Designing a minibinder against a Peptococcus GNAT-family protein

The target is a predicted GNAT-family N-acyltransferase from Peptococcus: MVKVQWGMPAEAEAIRRTVFIEEQAFVEEFDALDDLALHLVVYDDDVPVGTARVFSNPDEPEIYRIGRVAVSKRSRKSGAGRRVMALAEALILAQGGQRVELHAQAQAKGFYEKCGYQQQGPGFMEEDCPHVLMVKELVLR

The starting binder has 66 residues: MSKEEKEELLQRLAEKLQEIFEELGEEREEGISEEEIDELLREKYKEFGVPYEILKEFFKRYFIKQ

Here is the predicted structure of the unmutated complex.
Amino acid sequence: MVKVQWGMPAEAEAIRRTVFIEEQAFVEEFDALDDLALHLVVYDDDVPVGTARVFSNPDEPEIYRIGRVAVSKRSRKSGAGRRVMALAEALILAQGGQRVELHAQAQAKGFYEKCGYQQQGPGFMEEDCPHVLMVKELVLR
Amino acid sequence: MSKEEKEELLQRLAEKLQEIFEELGEEREEGISEEEIDELLREKYKEFGVPYEILKEFFKRYFIKQ
């Protein structure tokens, strides 16, 4: 089972609250982009286990960002994260997106590399946490 | 198309892809063949208006290499 909708569904809010607020102590987890983005929730046996949001800047419609990628702790070794990324990328392709950019926490870089992303540029601090810009071309020409 | 119609299309696309991931990811360590991808996509995805070759490249990256 999977859910896709504009604006943040309750299941995505719950997963992100557990993962980012309770586990990682982020203070400003939710923002105005949650009302505008397309959200994805992935389920395992009718239990929501993973989520992401996708959006593009209107000035650059072929470039999308994936953000707020979160997987419930119980499901992190089951491939749920890769399924979330795969579905997010397919949704981007269906909307005409060609390139994905994301700000990965530095500790998660290896996960995104396995999904085909490459670091672009030096690392930086965001919300007092080390991040890197990771990019992927969805359409190879 | 309206925003609501686009949401419904994307929901249906995600549902079909999730079904494929469940069939492939749980039971195949060696991955699948390109012919198996062709068979799955040919029947399930003409309805969504996404170019077949784009979906095929997407699935090849996630499933054949393993």
């Amino acid at each position: 089972m999977v859910k896709v909708q504009w604006g943040m569904p309750a299941e995505a809010e719950a997963i992100r609250r557990t993962v980012f607020i309770e586990e990682q102590a982020f203070v400003e987890e939710f923002d105005a982009l949650d009302d505008l983005a397309l959200h994805l929730v992935v389920y395992d046996d009718d239990v929501p286990v993973g989520t992401a949001r996708v959006f593009s800047n209107p000035d650059e419609p072929e470039i999308y960002r994936i953000g707020r990628v979160a997987v419930s702790k119980r499901s992190r070794k089951s491939g749920a994260g890769r399924r979330v990324m795969a579905l997010a990328e397919a949704l981007i392709l269906a909307q005409g997106g060609q390139r994905v950019e994301l700000h990965a926490q530095a500790q998660a870089k290896g996960f995104y590399e396995k999904c085909g992303y490459q670091q672009q540029g030096p690392g930086f601090m965001e919300e007092d946490c080390p991040h890197v810009l990771m990019v992927k071309e969805l359409v190879l020409r | 198309m309206s925003k609501e119609e686009k949401e419904e299309l994307l929901q249906r696309l995600a549902e079909k892809l999730q079904e494929i991931f469940e069939e492939l990811g749980e039971e195949r360590e060696e991955g699948i063949s390109e012919e198996e991808i062709d068979e799955l996509l040919r029947e399930k995805y003409k309805e969504f208006g996404v170019p077949y070759e784009i979906l095929k490249e997407f699935f090849k990256r996630y499933f054949i290499k393993q």

The site spans the target's helix from Arg82 to Gln95, its strand from Val2 to Trp6, and the stretch around Lys136. All structures and binding effects here come from computation, not measurement. Each step modifies the running best; replaced residues are the binder's, and the residues they touch are the target's.

The first step puts valine in place of Leu17 (against Leu87), methionine in place of Gln18 (against Val2) and glutamate in place of Arg61 (near Lys136). True or false: predicted binding changes very little? True, so the starting design stays. Val17 keeps Leu87, Met18 adds Arg83 and Glu61 pairs with Lys136, without net benefit.

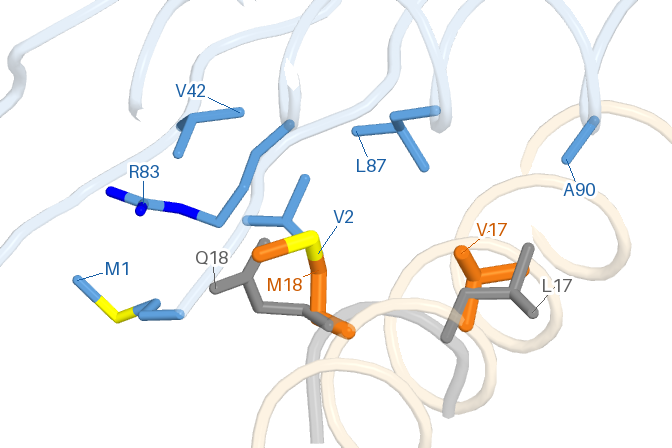
Met18 and Val17 (orange, old side chains gray) appear with target Val2, Arg83 and Leu87 (blue). These views use one predicted model apiece and draw its polar contacts as dashes; a bond that most other predictions lack is treated as absent in the text.

Leu13 grazes Ala90 and Ala94, Gln18 touches Val2, and loop residue Gly49 has no steady partner. How do phenylalanine, methionine and isoleucine in their respective places look? Promising: predicted binding improves, and all three carry forward. Phe13 packs against both alanines, Met18 adds Leu87 and Ile49 covers Ala94, probably burying more of the helix's nonpolar face together.

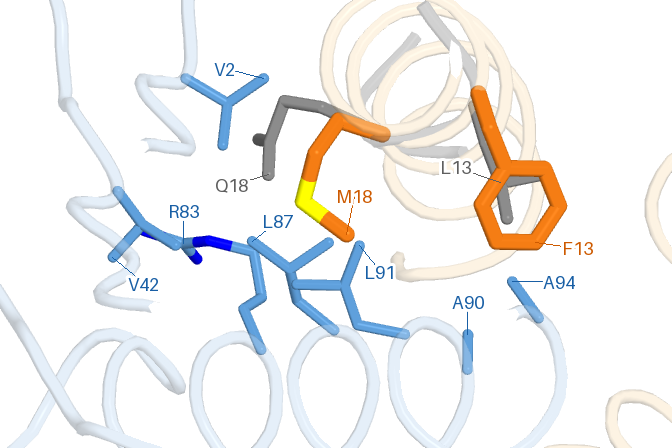
Met18 and Phe13 appear with target Val2, Leu87, Ala90 and Ala94.

Lys6 brushes Trp6 and Gln95, while Tyr62 touches Arg82, Ala86 and Glu89. Which way do leucine in place of Lys6 and glutamate in place of Tyr62 push predicted binding? Nowhere much, and neither is kept. Leu6 rests on Trp6. Glu62 forms a salt bridge with Arg82, perhaps offset by repulsion from Glu89.

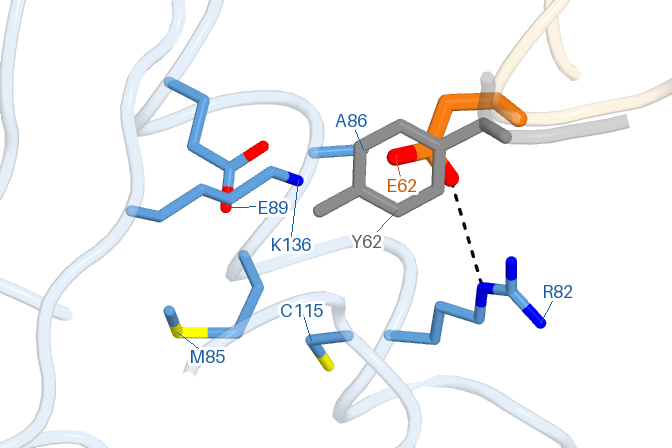
Glu62 appears with target Arg82, Ala86 and Glu89.

Leu10 nestles against Leu38, Leu91 and Gln95, Val50 against Leu93 and Ala94, and Arg61 against Leu140. Do arginine, leucine and histidine in their respective places destabilize the modelled association? Yes, greatly, and no reliable arrangement emerges. A charge among the target's leucines is a plausible cause, though not isolated.

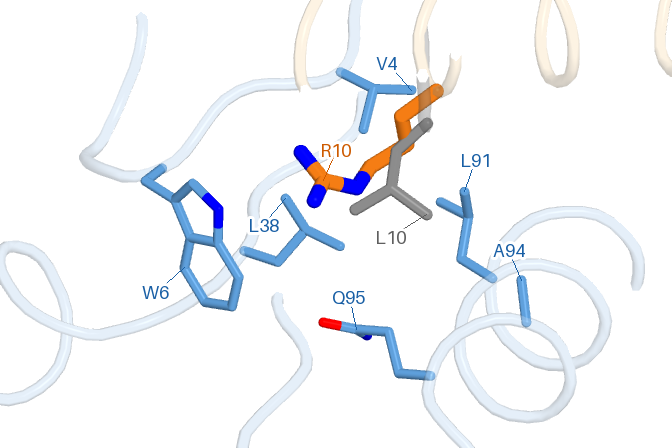
Arg10 appears with target Leu38, Leu91 and Gln95.

Phe21 touches Ala86, and Glu22 lacks a steady partner. If I introduce histidine in place of Phe21 and aspartate in place of Glu22, does predicted binding go down? No, it goes up, and both are kept. His21 lies against Arg83 while Asp22 salt-bridges it, suggesting that polar partners suit this charged end of the helix.

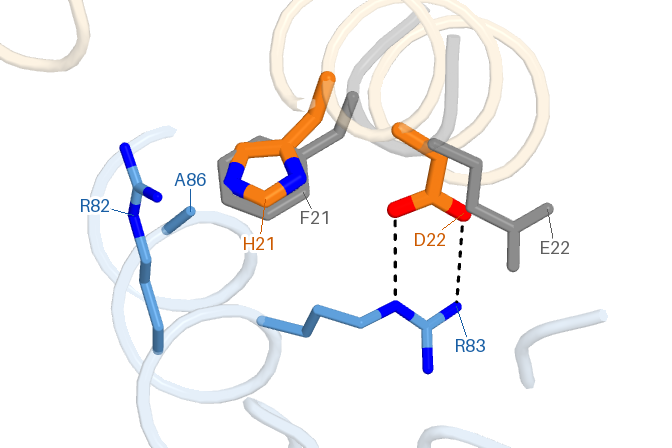
His21 and Asp22 appear with target Arg82, Arg83 and Ala86.

Tyr62 now leans on Arg82 and Ala86. Should lysine in place of Tyr62 count as a gain-of-binding replacement? Yes, it gains predicted binding and joins the running best. Lys62 keeps Ala86 and forms a salt bridge with Glu89, which apparently outweighs having positive Lys136 nearby.

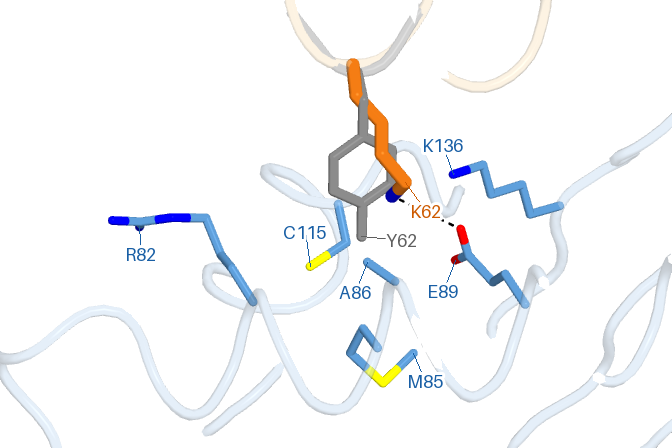
Lys62 appears with target Ala86, Glu89 and Lys136.

Next come serine in place of Lys3 (against Trp6), arginine in place of Gln11 (hydrogen-bonded to the Val2 and Val4 backbone) and lysine in place of Leu17 (against Leu87 and Ala90). True or false: predicted binding changes very little? False; it deteriorates sharply, leaving the binder's placement uncertain. Lost backbone bonds or a buried charge could be responsible.

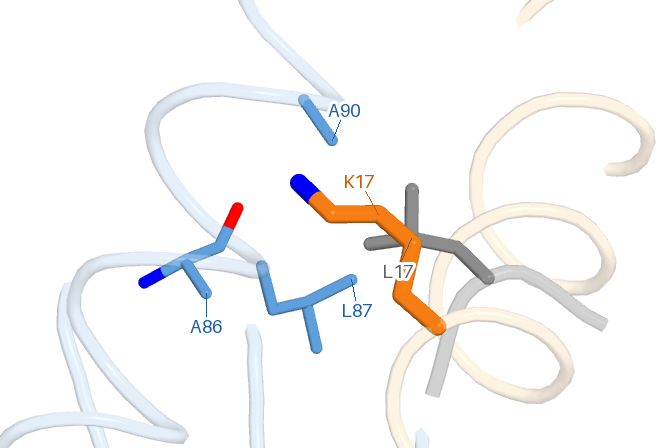
Lys17, overlaid on the earlier pose, appears with target Ala86, Leu87 and Ala90.

Leu10 touches Leu38 and Leu91, Leu17 touches Leu87 and Ala90, and Ile49 touches Ala94. How do glutamine, tryptophan and glutamine in their respective places look? Very poor: predicted binding falls steeply, with no dependable complex. Two nonpolar contacts turn polar, and tryptophan may crowd the helix.

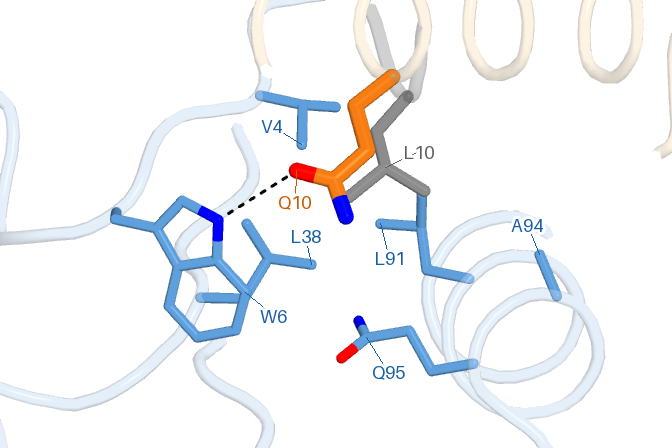
Gln10 appears with target Trp6, Leu38 and Leu91.

Phe13 covers Ala90, Leu91 and Ala94, beside Leu17 on Leu87 and Ala90. In which direction do glutamate in place of Phe13 and methionine in place of Leu17 push predicted binding? Far downward. Glu13 only skims Ala94, Met17 loses Leu87, and binder Leu10 leaves both its leucine partners. A carboxylate probably suits this greasy patch badly.

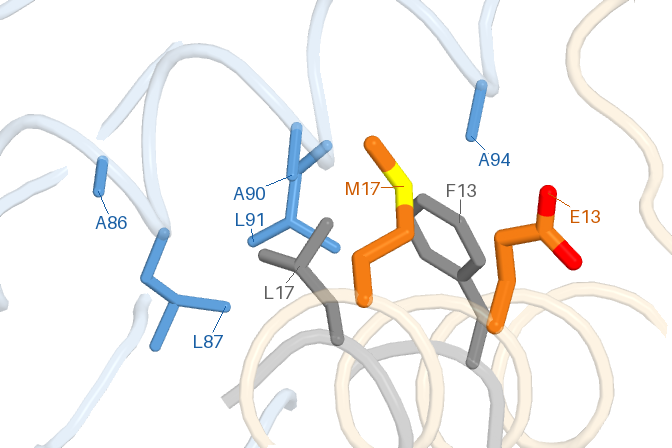
Glu13 and Met17 appear with target Leu87, Ala90, Leu91 and Ala94.

Lys3 touches Trp6, while Lys6 and Arg28 have no lasting contacts. Do arginines in place of both lysines, with glutamate in place of Arg28, make the association less stable? No, it is predicted to become more stable, and all three stay. Arg3 keeps Trp6, Arg6 hydrogen-bonds to Gln95 and the Ala94 backbone, and Glu28 pairs with Arg82. Together they may secure both ends of the target helix.

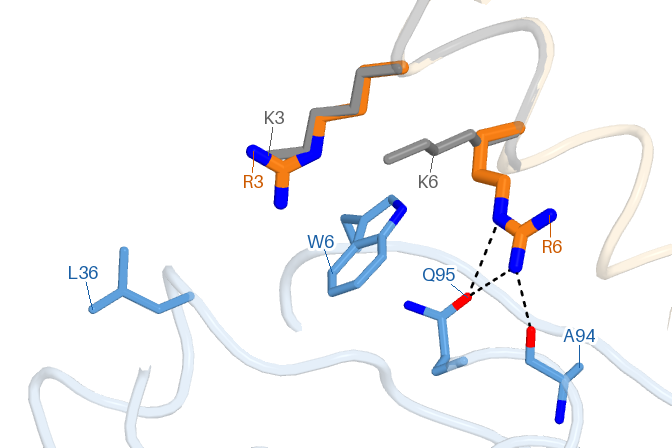
Arg3 and Arg6 appear with target Trp6, Ala94 and Gln95.

Glu7 touches Gln5 and bonds to the Trp6 backbone, Asp22 pairs with Arg83, and Phe58 covers Ala86, Glu89, Ala90 and Leu93. If I introduce tryptophan, glutamate and isoleucine respectively, does predicted binding drop? Yes, severely. No trustworthy structure shows why, though three established contacts are altered at once.

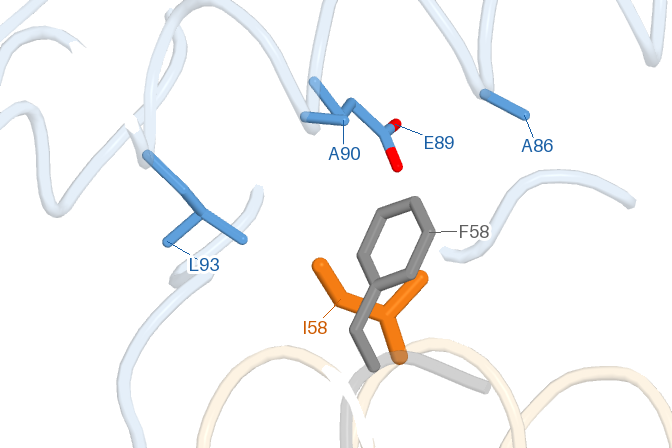
Ile58, overlaid on the earlier pose, appears with target Ala86, Glu89, Ala90 and Leu93.

Arg61 sits near Lys136, touches Leu140 and hydrogen-bonds to the Glu137 and Leu138 backbone. Is glutamate in place of Arg61 a gain-of-binding replacement? No, it is predicted to be neutral and is not kept. Glu61 pairs with Lys136, but surrenders the backbone bonds and approaches negative Glu89, plausibly an even trade.

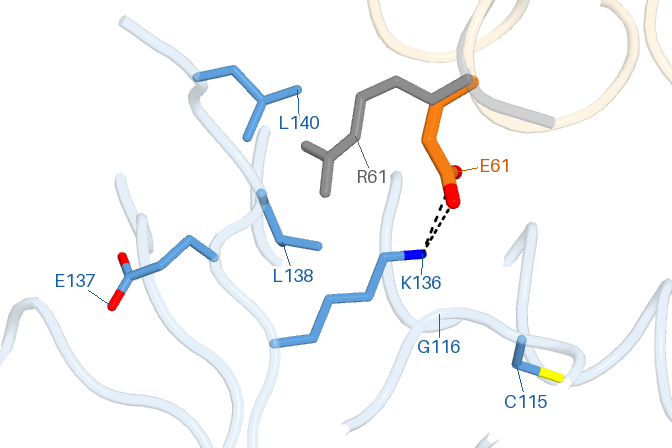
Glu61 appears with target Lys136, Glu137, Leu138 and Leu140.

Arg6 bonds to Ala94 and Gln95, Gln11 to Val2 and Val4, and Arg61 to Glu137 and Leu138. True or false: threonines in place of Arg6 and Gln11, with glutamine in place of Arg61, hardly change predicted binding? False; it deteriorates greatly. Thr6 merely brushes Trp6, Gln61 grazes Leu140, and Thr11 bonds only to Val4. The shorter side chains seem to lack reach.

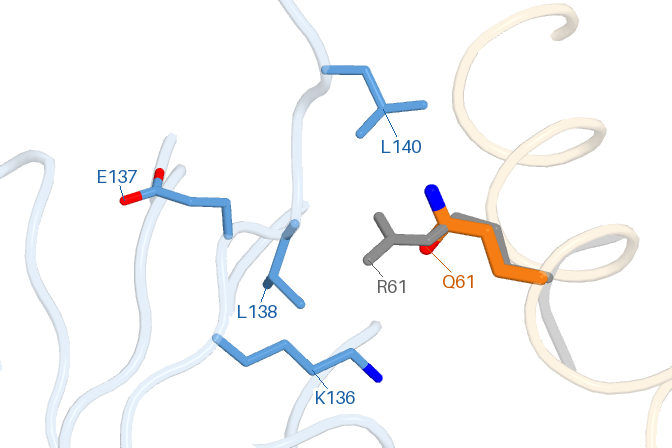
Gln61 appears with target Lys136, Glu137, Leu138 and Leu140.

How does alanine in place of Tyr45, a loop residue without steady target contact, look alongside glutamate in place of Arg61, which lies along Lys136 to Leu140? Very poor: computed binding is far weaker. Glu61 pairs with Arg82, and binder Asp22 loses Arg83. Since Glu61 alone is neutral, removing Tyr45 is implicated, perhaps because it supports the binder's fold.

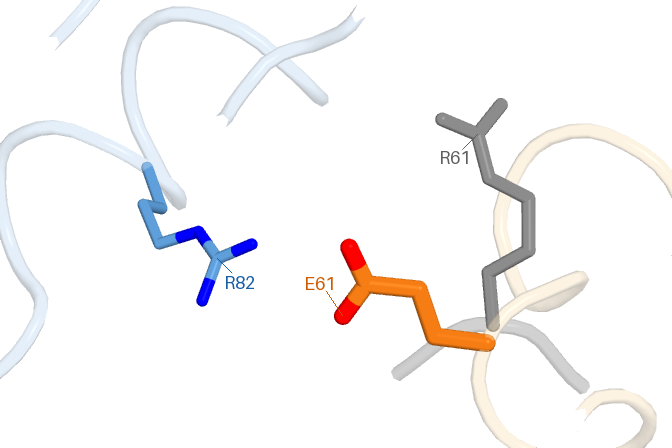
Glu61 appears with target Arg82, the old binder overlaid on the new pose.

His21 rests against Arg83 and Ala86. In which direction does glutamine in place of His21 push predicted binding? Steeply downward. Gln21 keeps only Ala86, and binder Arg6 loses its bond to Gln95. A ring, which histidine and the original phenylalanine share, may fit here better than a flexible amide.

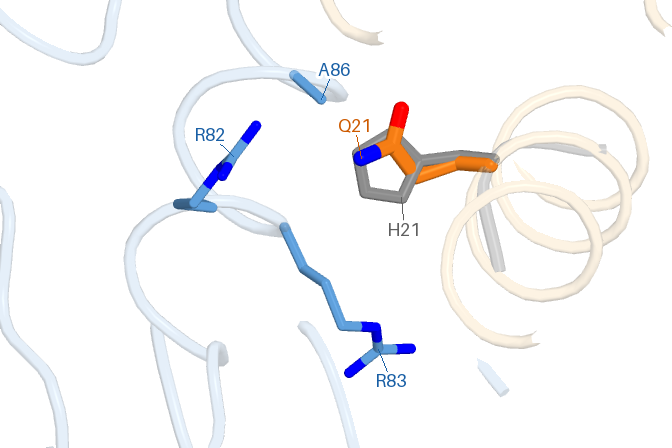
Gln21 appears with target Arg82, Arg83 and Ala86.

This step puts valine in place of Leu17 (against Leu87 and Ala90), aspartate in place of Glu53 (no steady contact) and glutamine in place of Arg61 (bonded to Glu137 and Leu138). Is the modelled association less stable? No, it is about the same, and the running best stands. Val17 keeps Ala90, Asp53 stays unengaged and Gln61 skims Val139. This tolerance of Gln61 suggests the threonines drive the earlier loss.

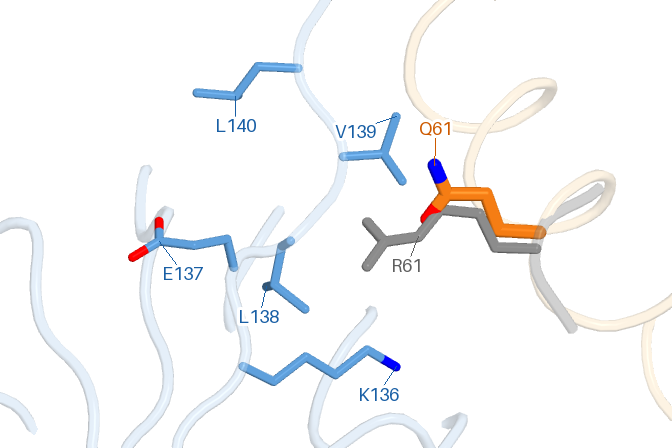
Gln61 appears with target Leu138, Val139 and Leu140.

Glu7 touches Gln5 and Trp6; Phe13 covers Ala90, Leu91 and Ala94; Met18 meets Val2, Arg83 and Leu87. If I introduce glutamine, tyrosine and leucine respectively, does predicted binding go down? Yes, it drops. Gln7 keeps its partners, Tyr13 adds a bond to the Ala90 backbone, and Leu18 loses Leu87. These modest shifts do not clearly explain the decline.

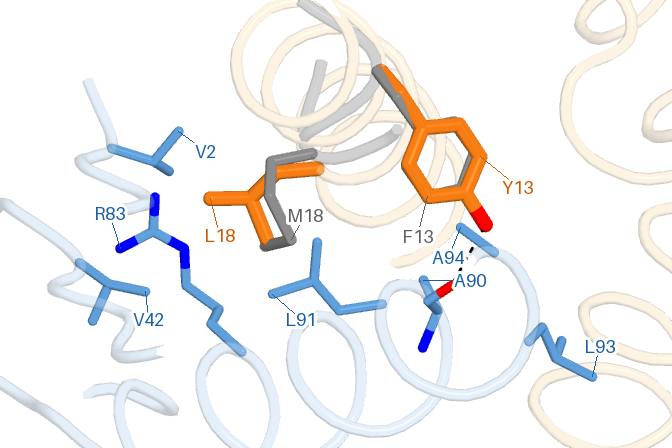
Tyr13 and Leu18 appear with target Val2, Arg83, Ala90 and Ala94.

Consider serine in place of Arg3 (against Trp6), alanine in place of Asp22 (paired with Arg83) and lysine in place of Arg61 (bonded to Glu137 and Leu138). Is this a gain-of-binding variant? No, it loses much predicted binding and finds no convincing placement. Removing the salt bridge and shortening Trp6's partner may both contribute.

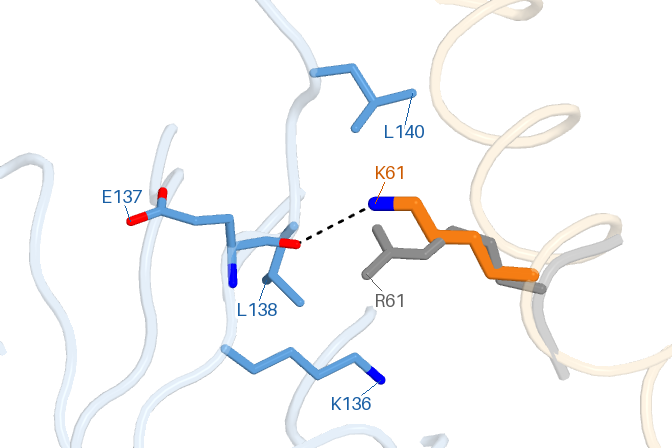
Lys61 appears with target Lys136, Glu137, Leu138 and Leu140.

Arg3 touches Trp6, Leu10 meets Leu38 and Leu91, and Lys62 pairs with Glu89. True or false: lysine, methionine and arginine in their respective places change predicted binding very little? True, and none is kept. Lys3 releases Trp6, Met10 trades Leu38 for Trp6, Ala94 and Gln95, and Arg62 retains the salt bridge. Preserving each side chain's character probably cushions the changes.

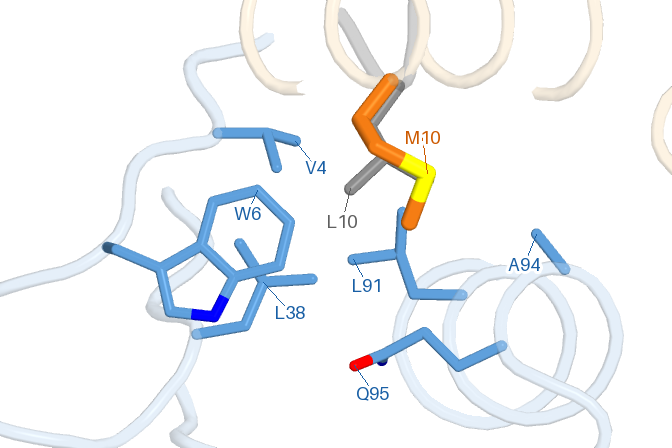
Met10 appears with target Trp6, Leu38, Leu91 and Gln95.

The overall best, predicted to bind far better than the start, carries Arg3, Arg6, Phe13, Met18, His21, Asp22, Glu28, Ile49 and Lys62: MSREEREELLQRFAEKLMEIHDELGEEEEEGISEEEIDELLREKYKEFIVPYEILKEFFKRKFIKQ

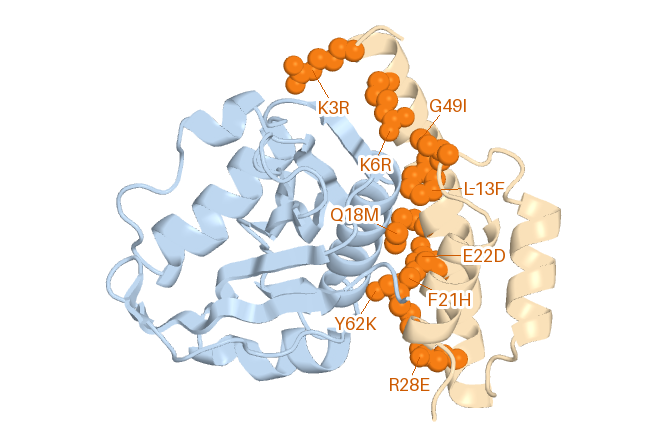
The final complex shows the target in pale blue, the binder in pale orange and changed side chains as orange spheres.

The predictions favor a nonpolar core, with binder Leu10, Phe13, Leu17, Met18, Ile49, Val50 and Phe58 covering the target helix's alanines and leucines. They also favor binder Glu7 and Gln11 hydrogen-bonding to the target strand's backbone, a ring at position 21, and long arginines at 3 and 6. At the rim, they favor acids at binder positions 22 and 28 facing target Arg83 and Arg82, and a positive residue at 62 facing target Glu89. Binder position 61 appears fairly forgiving. The predictions argue against trimming binder Tyr45, placing charges in the core or shortening the hydrogen-bonding side chains at 6 and 11, although most of this evidence comes from combined replacements.